Side-chain replacements in a minibinder against SsrA-binding protein

The target is bacterial SsrA-binding protein: MKSISKNRKAWHDYYIEEKVEAGLSLKGSEVKVLRGGHGSVVEGYAIIREGQAWLLNAYIPTLKNASYLNHAERRERRLLLNRKEIEKLDAATRQKGYTLIPLEIYFDDNNRVKVQLGLAKGKANHDKRDSEKEKDAKKEAQRAMRR

The starting design is a helical minibinder of 92 residues: EEYYEKLSSEEKRKIISQALAQYAKIIGEDGKFPSKAKIVEKFNRESLLKIVLILRYLQKLEKEGKITAIQAANAFKHVLTVRVNRYLEENQ

Co-folded model of the target and the binder:
């Protein structure tokens, strides 16, 4: 296994209730970039639509020296899961506060690209932290107004 | 796509804010997003555009019946959380 990108902040922001390994449908140019260690899943998310799973907003940069076939860097990409897995994840994401996120993208021991998906539920303590940061920003604005 | 690029940052913020209020109600988190809304006010043009495009896509899928309103709200909450956390990290 050779990791390309990990979404470390997901474990801070969410309870990860389940993990599922999925294949990823890729263009040859994308495989080359990933093999070079470039790409990110930290802004990605997954949805189930029309019986298929899709990885959205994952970043695979273009080959700068390529003069032929290249890819859109944040194009949607099909996640390869069996029917039972898709049905389970579709049902799970219909629950309030549940989302499907990529936790890691890597090459497995057979040199194929895989994505570990997490079924994630937001933490209540995360919303508390957001409120505290808002209070700090408000205090700064009040200080500016005292002039 | 090109239409949303031409919108002002203020117009993009309005679109995002309205969606936040609507989706918060849908997933039973009414009142839990106000801190995110304030941070969105500080986003640059590129970040606002990316969020609007994702929102439009999720809204389209929902309207077409391909995902539920709850699934759209869940996904948008995540997209926004990632961007908010990135902003806070970069400005600390």
């Amino acid at each position: 296994m050779k990791s390309i990108s990990k979404n470390r902040k997901a474990w801070h922001d969410y309870y990860i209730e389940e993990k599922v390994e999925a294949g990823l449908s890729l263009k040859g140019s994308e495989v080359k970039v990933l093999r070079g260690g470039h790409g990110s899943v930290v802004e990605g998310y997954a949805i189930i639509r029309e019986g298929q799973a899709w990885l959205l907003n994952a970043y695979i940069p273009t080959l700068k020296n390529a003069s032929y076939l290249n890819h859109a860097e944040r194009r949607e990409r099909r996640l390869l899961l069996n029917r039972k897995e898709i049905e389970k994840l579709d049902a799970a994401t219909r629950q309030k506060g549940y989302t499907l996120i990529p936790l890691e993208i890597y090459f497995d021991d057979n040199n194929r690209v895989k994505v570990q998906l997490g079924l994630a539920k937001g933490k209540a303590n995360h919303d508390k932290r957001d409120s505290e940061k808002e209070k700090d920003a408000k205090k700064e604005a009040q200080r500016a107004m005292r002039r | 796509e090109e239409y949303y690029e031409k919108l002002s940052s203020e117009e993009k913020r309005k679109i995002i804010s309205q969606a936040l209020a609507q989706y918060a109600k849908i997933i039973g988190e009414d009142g839990k997003f106000p801190s995110k809304a304030k941070i969105v006010e500080k986003f640059n043009r590129e970040s606002l555009l990316k969020i609007v495009l994702i929102l439009r896509y999720l809204q389209k899928l929902e309207k077409e019946g391909k995902i539920t309103a709850i699934q759209a709200a869940n996904a948008f909450k995540h997209v926004l959380t990632v961007r908010v956390n990135r902003y806070l990290e970069e400005n600390q």

The binder meets the target mainly through helices 4 and 5. Helix 4 lies against target strand residues Y45, R49 and L56. Helix 5 runs from the target's D90–Y98 stretch, past Y14 and E43, to K9 and D13. All structures and binding effects here are computed rather than measured, and they may be mistaken.

1. The first round combines K32Y, I70V and Q71E. Binder loop residue K32 grazes target D127. On helix 5, I70 rests on target R94 and K96, while Q71 hydrogen-bonds to D90, T93 and the D90 backbone. Looking at these replacements, the predicted verdict on binding is strongly unfavorable. The variant finds no reliable placement, so its contacts cannot be read. Q71E is a plausible cause, since it trades a hydrogen-bond donor for a negative charge beside an aspartate. The starting design stays.

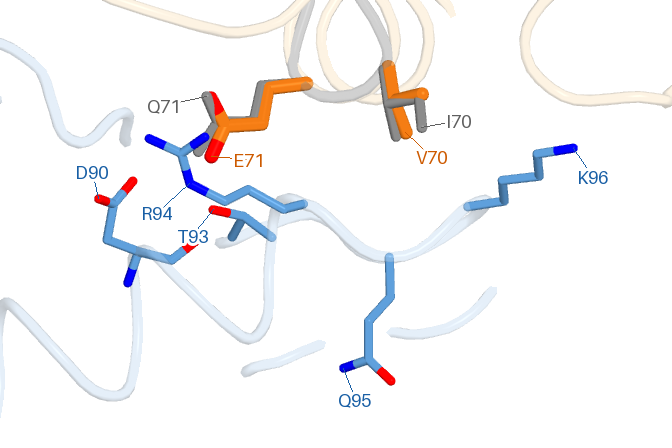
Q71E and I70V near target D90, T93, R94 and K96, with the variant laid onto the earlier pose, old side chains gray, new ones orange and target residues blue. The close-ups each come from a single predicted structure, whose polar contacts are dashed; the description keeps to bonds found in a majority of the models.

2. Next come K50R and L88K. K50, on helix 4, sits near the like-charged target R74, and L88, on helix 5, has no lasting contact. Assuming the binder acquires both, the complex is predicted to be more stable. R50 remains near R74 and K88 stays clear of the target. Binder I54 now reaches target N57, and binder R83 also approaches R74. These contacts do not readily explain the gain. Both replacements are carried forward.

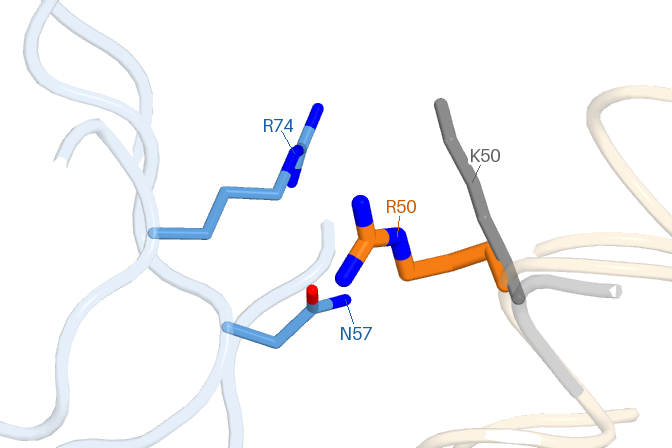
K50R beside target N57 and R74.

3. This round makes I27L and I54E. I27, on helix 2, leans on target K96, and I54, on helix 4, on target Y45 and N57. Basically, the pair pushes predicted binding upward. L27 keeps its contact, while E54 keeps the packing and adds a hydrogen bond to Y45. Glutamate probably suits this spot because its methylenes can lie against the tyrosine while its carboxylate accepts a bond from the hydroxyl, though I27L may contribute. Both are kept.

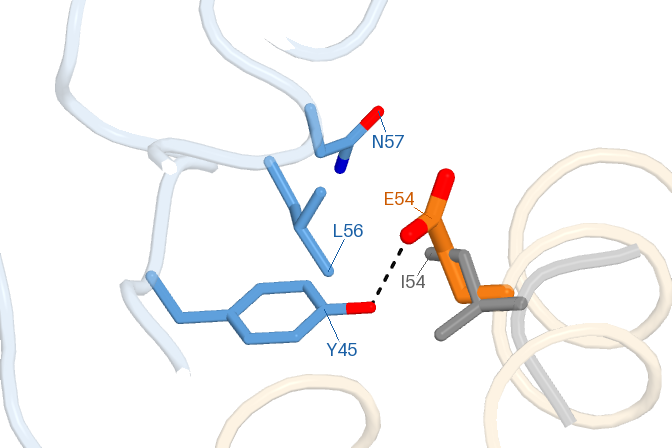
I54E with target Y45, L56 and N57.

4. R50K, Y57F and L61M all fall on helix 4. R50 lies against target R74, Y57 hydrogen-bonds to target R49 and E76 and rests on L56, and L61 touches R49. Introducing them is expected to lower binding. K50 loses its contact and M61 still meets R49. F57 packs against I47 and L56, but without a hydroxyl it makes neither hydrogen bond. That is a likely cost, alongside the reversal at position 50. None is kept.

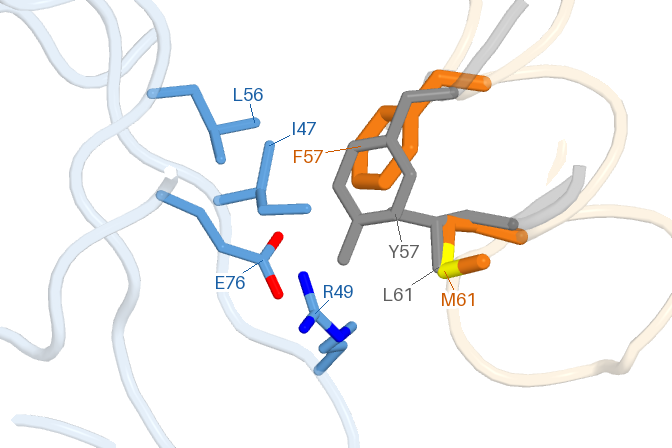
Y57F and L61M among target I47, R49, L56 and E76.

5. The replacements are E29D and E89Q. Loop residue E29 has no regular partner, while E89, late in helix 5, forms a salt bridge with target K9. With these in place, predicted binding is about the same as for the best design so far, which stays. Neither new residue holds a contact. The K9 bridge seems to contribute little, as is common for ion pairs at the rim of an interface.

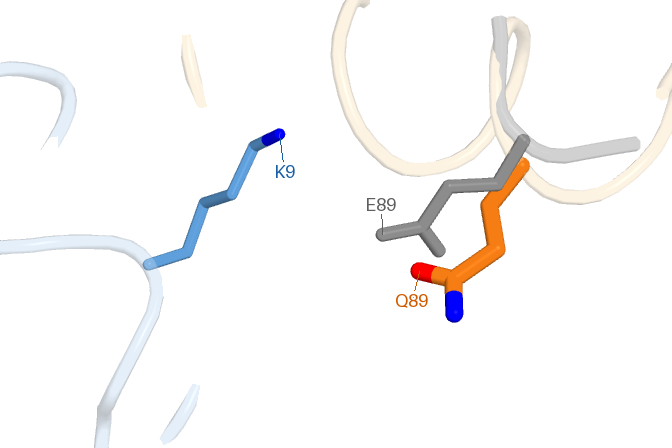
E89Q near target K9.

6. Here I26E joins Y57D and A75V. I26, on helix 2, has a backbone hydrogen bond with target K96, Y57 links target R49 and E76, and A75, on helix 5, sits against target Y45. For this variant, the computed affinity declines. E26 only brushes K96, and D57 falls out of contact. V75 still meets Y45, but binder E54 no longer packs there. Losing the tyrosine is a likely cause, with crowding by valine another possibility. The variant is dropped.

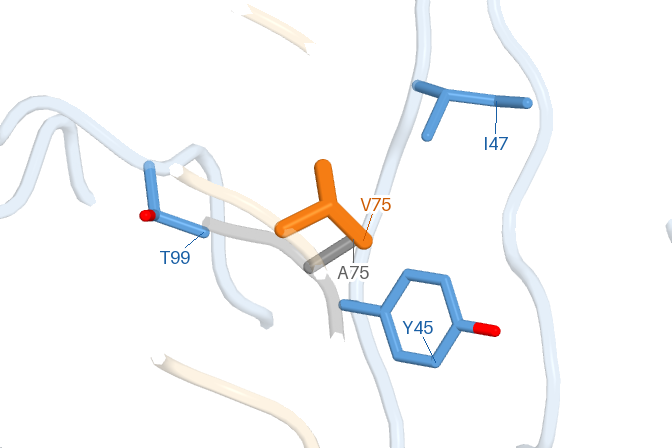
A75V with target Y45, I47 and T99.

7. This round tries K66R and E89R. K66, in the loop before helix 5, touches target R49 and forms a salt bridge with E50, while E89 pairs with target K9. Looking at the two arginines, the predicted verdict is neutral. R66 preserves the bridge, though it is close to the positive R49, and R89 lies against K9 despite their like charges. Even charge reversal appears tolerable at position 89. Neither is adopted.

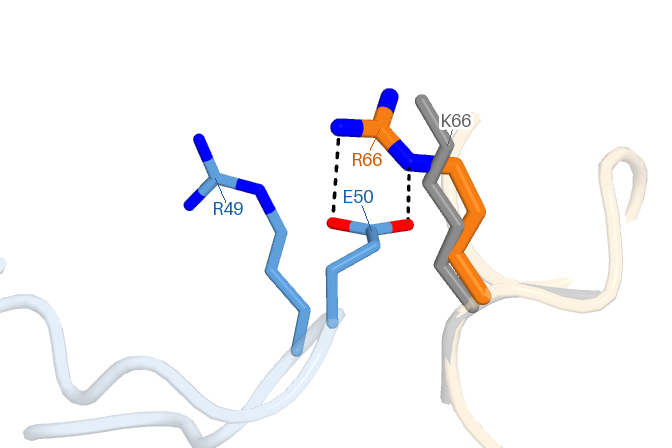
K66R beside target R49 and E50.

8. N74D and H78M alter the middle of helix 5. N74 hydrogen-bonds to the target backbone at T93, Q95, G97 and Y98. H78 bonds to target Y14 and the G44 backbone, and packs among Y14, Y45, T99 and I101. Assuming the binder acquires both, the modelled complex is much less stable. D74 retains only the bonds to G97 and Y98, M78 packs without hydrogen bonding, and binder E54 loses Y45. Aspartate cannot donate to backbone carbonyls as asparagine does, which plausibly explains much of the drop, although the two replacements are not separated. Both are discarded.

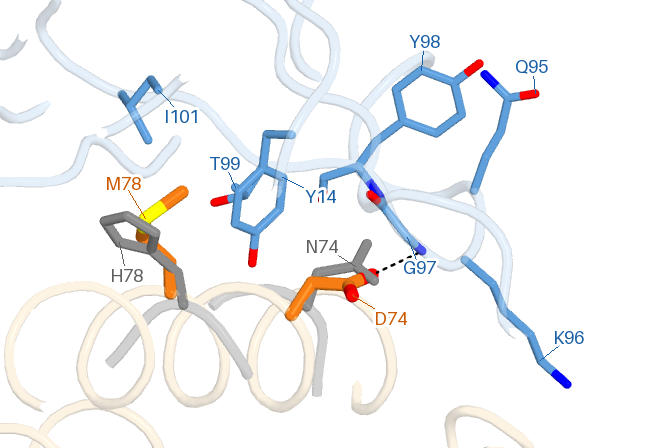
N74D and H78M against target Y14, Q95–T99 and I101.

9. Y57F now comes with N85L and E89Y. Y57 bonds to target R49 and E76, N85 on helix 5 to target D13, and E89 pairs with K9. Basically, this set pushes predicted binding downward. F57 keeps only its packing on L56, L85 touches D13 without a hydrogen bond, and Y89 hardly reaches K9. The missing hydroxyl is shared with round 4, making it the likeliest explanation. The best design so far stands.

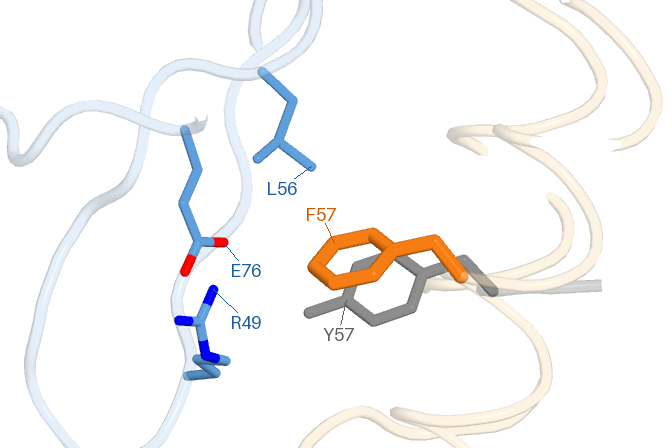
Y57F with target R49, L56 and E76.

10. The next pair is E54L and V82P. E54 hydrogen-bonds to target Y45 and touches N57, and V82, within helix 5, rests on target E43. Introducing them is predicted to lower binding sharply. L54 only packs against Y45, P82 just skims D13 and Y14, and binder R86 loses its salt bridge to E43. Proline lacks the backbone NH that a helix needs, so distortion probably compounds the lost bond to Y45. Neither is retained.

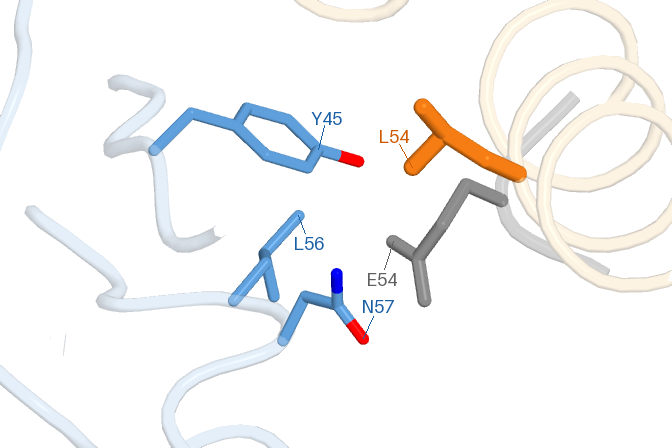
E54L beside target Y45, L56 and N57.

11. This round combines K32R, N85D and E89V. In the best design so far, K32 touches target A124 and N125, N85 bonds to D13, and E89 pairs with K9. With all three in place, computed binding is essentially unchanged. R32 grazes N125, D85 touches K9 while sitting near the like-charged D13, and V89 makes no lasting contact. These peripheral positions seem forgiving, and the replacements are not taken up.

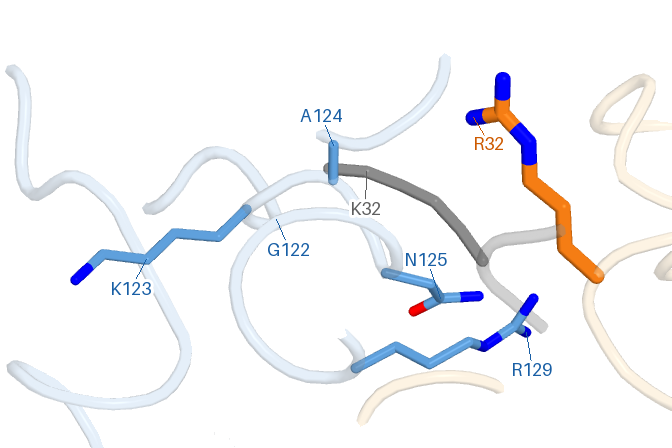
K32R near target G122–N125 and R129.

12. The replacements are I26V, K32V and R86Y. I26 has its backbone bond with target K96, K32 meets A124 and N125, and R86, on helix 5, forms a salt bridge with E43. For this variant, the predicted affinity holds steady. V26 only brushes K96 and V32 only brushes D127. Y86 packs against E43 and hydrogen-bonds to it, perhaps standing in for the bridge. Binder Y57 loses its bond to R49, suggesting that this bond alone is not decisive. Nothing is carried forward.

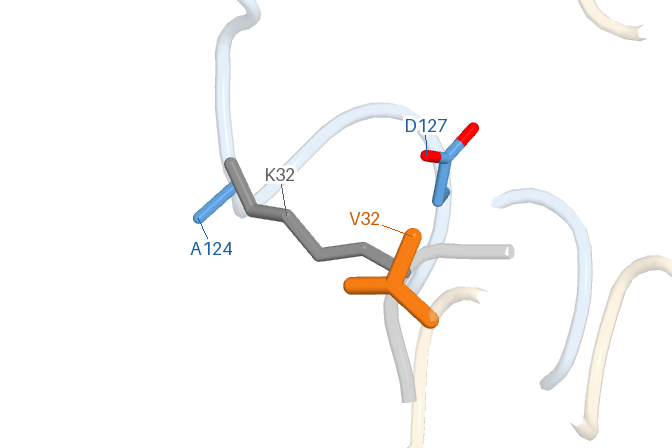
K32V near target A124 and D127, with the old binder laid onto the new pose.

13. Histidines enter through G28H, E29H and Q71H. In the binder loop, G28 grazes target K96 and E29 has no partner, while Q71 bonds to target D90 and T93. Basically, the trio pushes predicted binding far downward. H28 and H29 make no lasting contacts. H71 lies against I47 and I48 instead of making the glutamine's bonds, and binder K66 loses its bridge to E50. Together with round 1, this points to a need for glutamine's reach and neutral amide, though losing the loop glycine may also matter. The set is dropped.

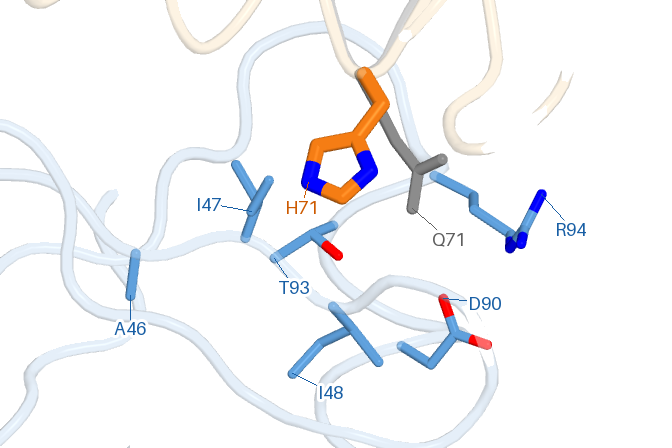
Q71H among target A46–I48, D90, T93 and R94.

14. This round pairs E29K with E54F. E29 is free of the target, whereas E54 bonds to target Y45 and touches N57. Introducing the pair is expected to lower binding greatly. K29 still has no partner, and F54 packs against Y45 without the hydrogen bond or the N57 contact. Position 54 is thus the likelier cause: isoleucine, leucine and phenylalanine all lack glutamate's polar tip, and the ring may also be too bulky. E54 and E29 stay.

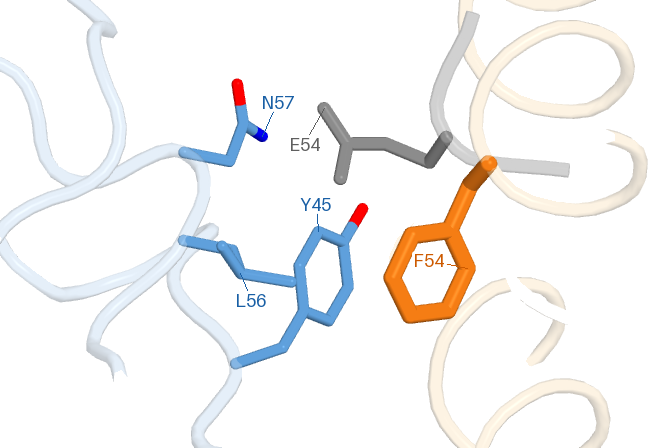
E54F with target Y45, L56 and N57.

15. I26V returns with L61Y and H78A. I26 has a backbone bond with target K96, L61 touches R49, and H78 bonds to Y14 and the G44 backbone while packing on Y45, T99 and I101. With these in place, predicted binding is stronger than for the best design so far. V26 grazes K96, Y61 lies against R49, and A78 makes only faint contacts. Elsewhere, binder Y57 gains target I47, I67 gains R49, and N85 gains K9. An aromatic ring may suit the arginine's flat guanidinium, or the smaller residue at 78 may let the helices settle. The histidine's bonds appear dispensable, which shifts suspicion in round 8 toward N74D. All three are carried forward.

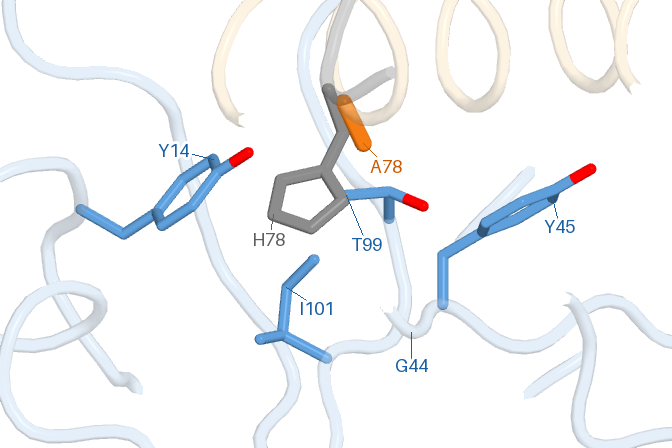
H78A with target Y14, G44, Y45, T99 and I101.

16. L53Y is tried with I70V. L53, on helix 4, has no regular target contact, and I70 rests on target R94 and K96. For this variant, the computed affinity stays level. Y53 finds no partner and V70 keeps both contacts. Valine apparently suffices here, which argues against I70V as the cause in round 1. Neither is adopted.

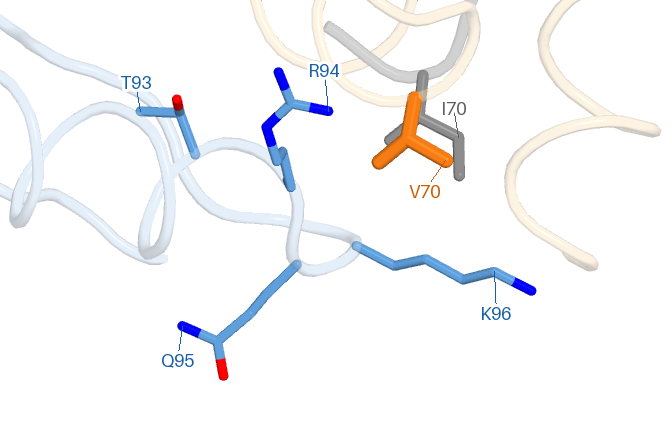
I70V beside target T93–K96.

The best design overall comes from round 15 and carries I26V, I27L, K50R, I54E, L61Y, H78A and L88K. It is predicted to bind far better than the starting design, with a confidently modelled interface.

Its sequence is: EEYYEKLSSEEKRKIISQALAQYAKVLGEDGKFPSKAKIVEKFNRESLLRIVLELRYLQKYEKEGKITAIQAANAFKAVLTVRVNRYKEENQ

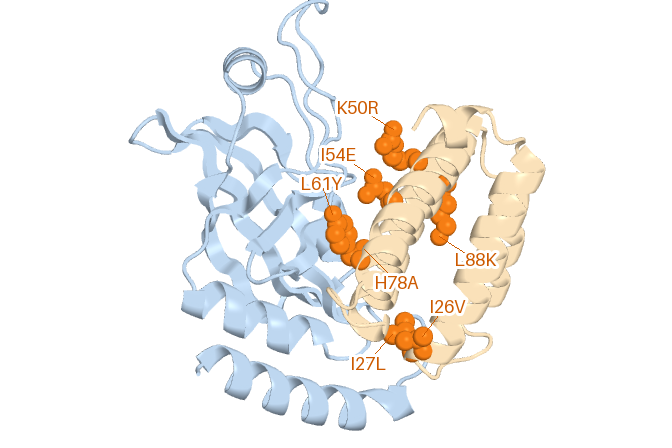
The final complex, with the target pale blue, the binder pale orange and side chains that differ from the start as orange spheres.

The predictions favor a binder anchored by well-matched polar groups, bearing in mind that every replacement was tested alongside others. On helix 5, they favor neutral amides: Q71 for target D90 and T93, and N74 for the backbone from T93 to Y98. On helix 4, they favor E54 for target Y45, and Y57 with its hydroxyl toward E76 and R49. R50 near target R74 and Y61 against R49 accompany predicted gains. Alanine suffices at 78, isoleucine or valine serves at 70, and positions 32, 85, 86 and 89 allow some latitude. The models argue against acids at 71 or 74, histidine at 71, purely hydrophobic side chains at 54, losing the tyrosine at 57, and proline within helix 5.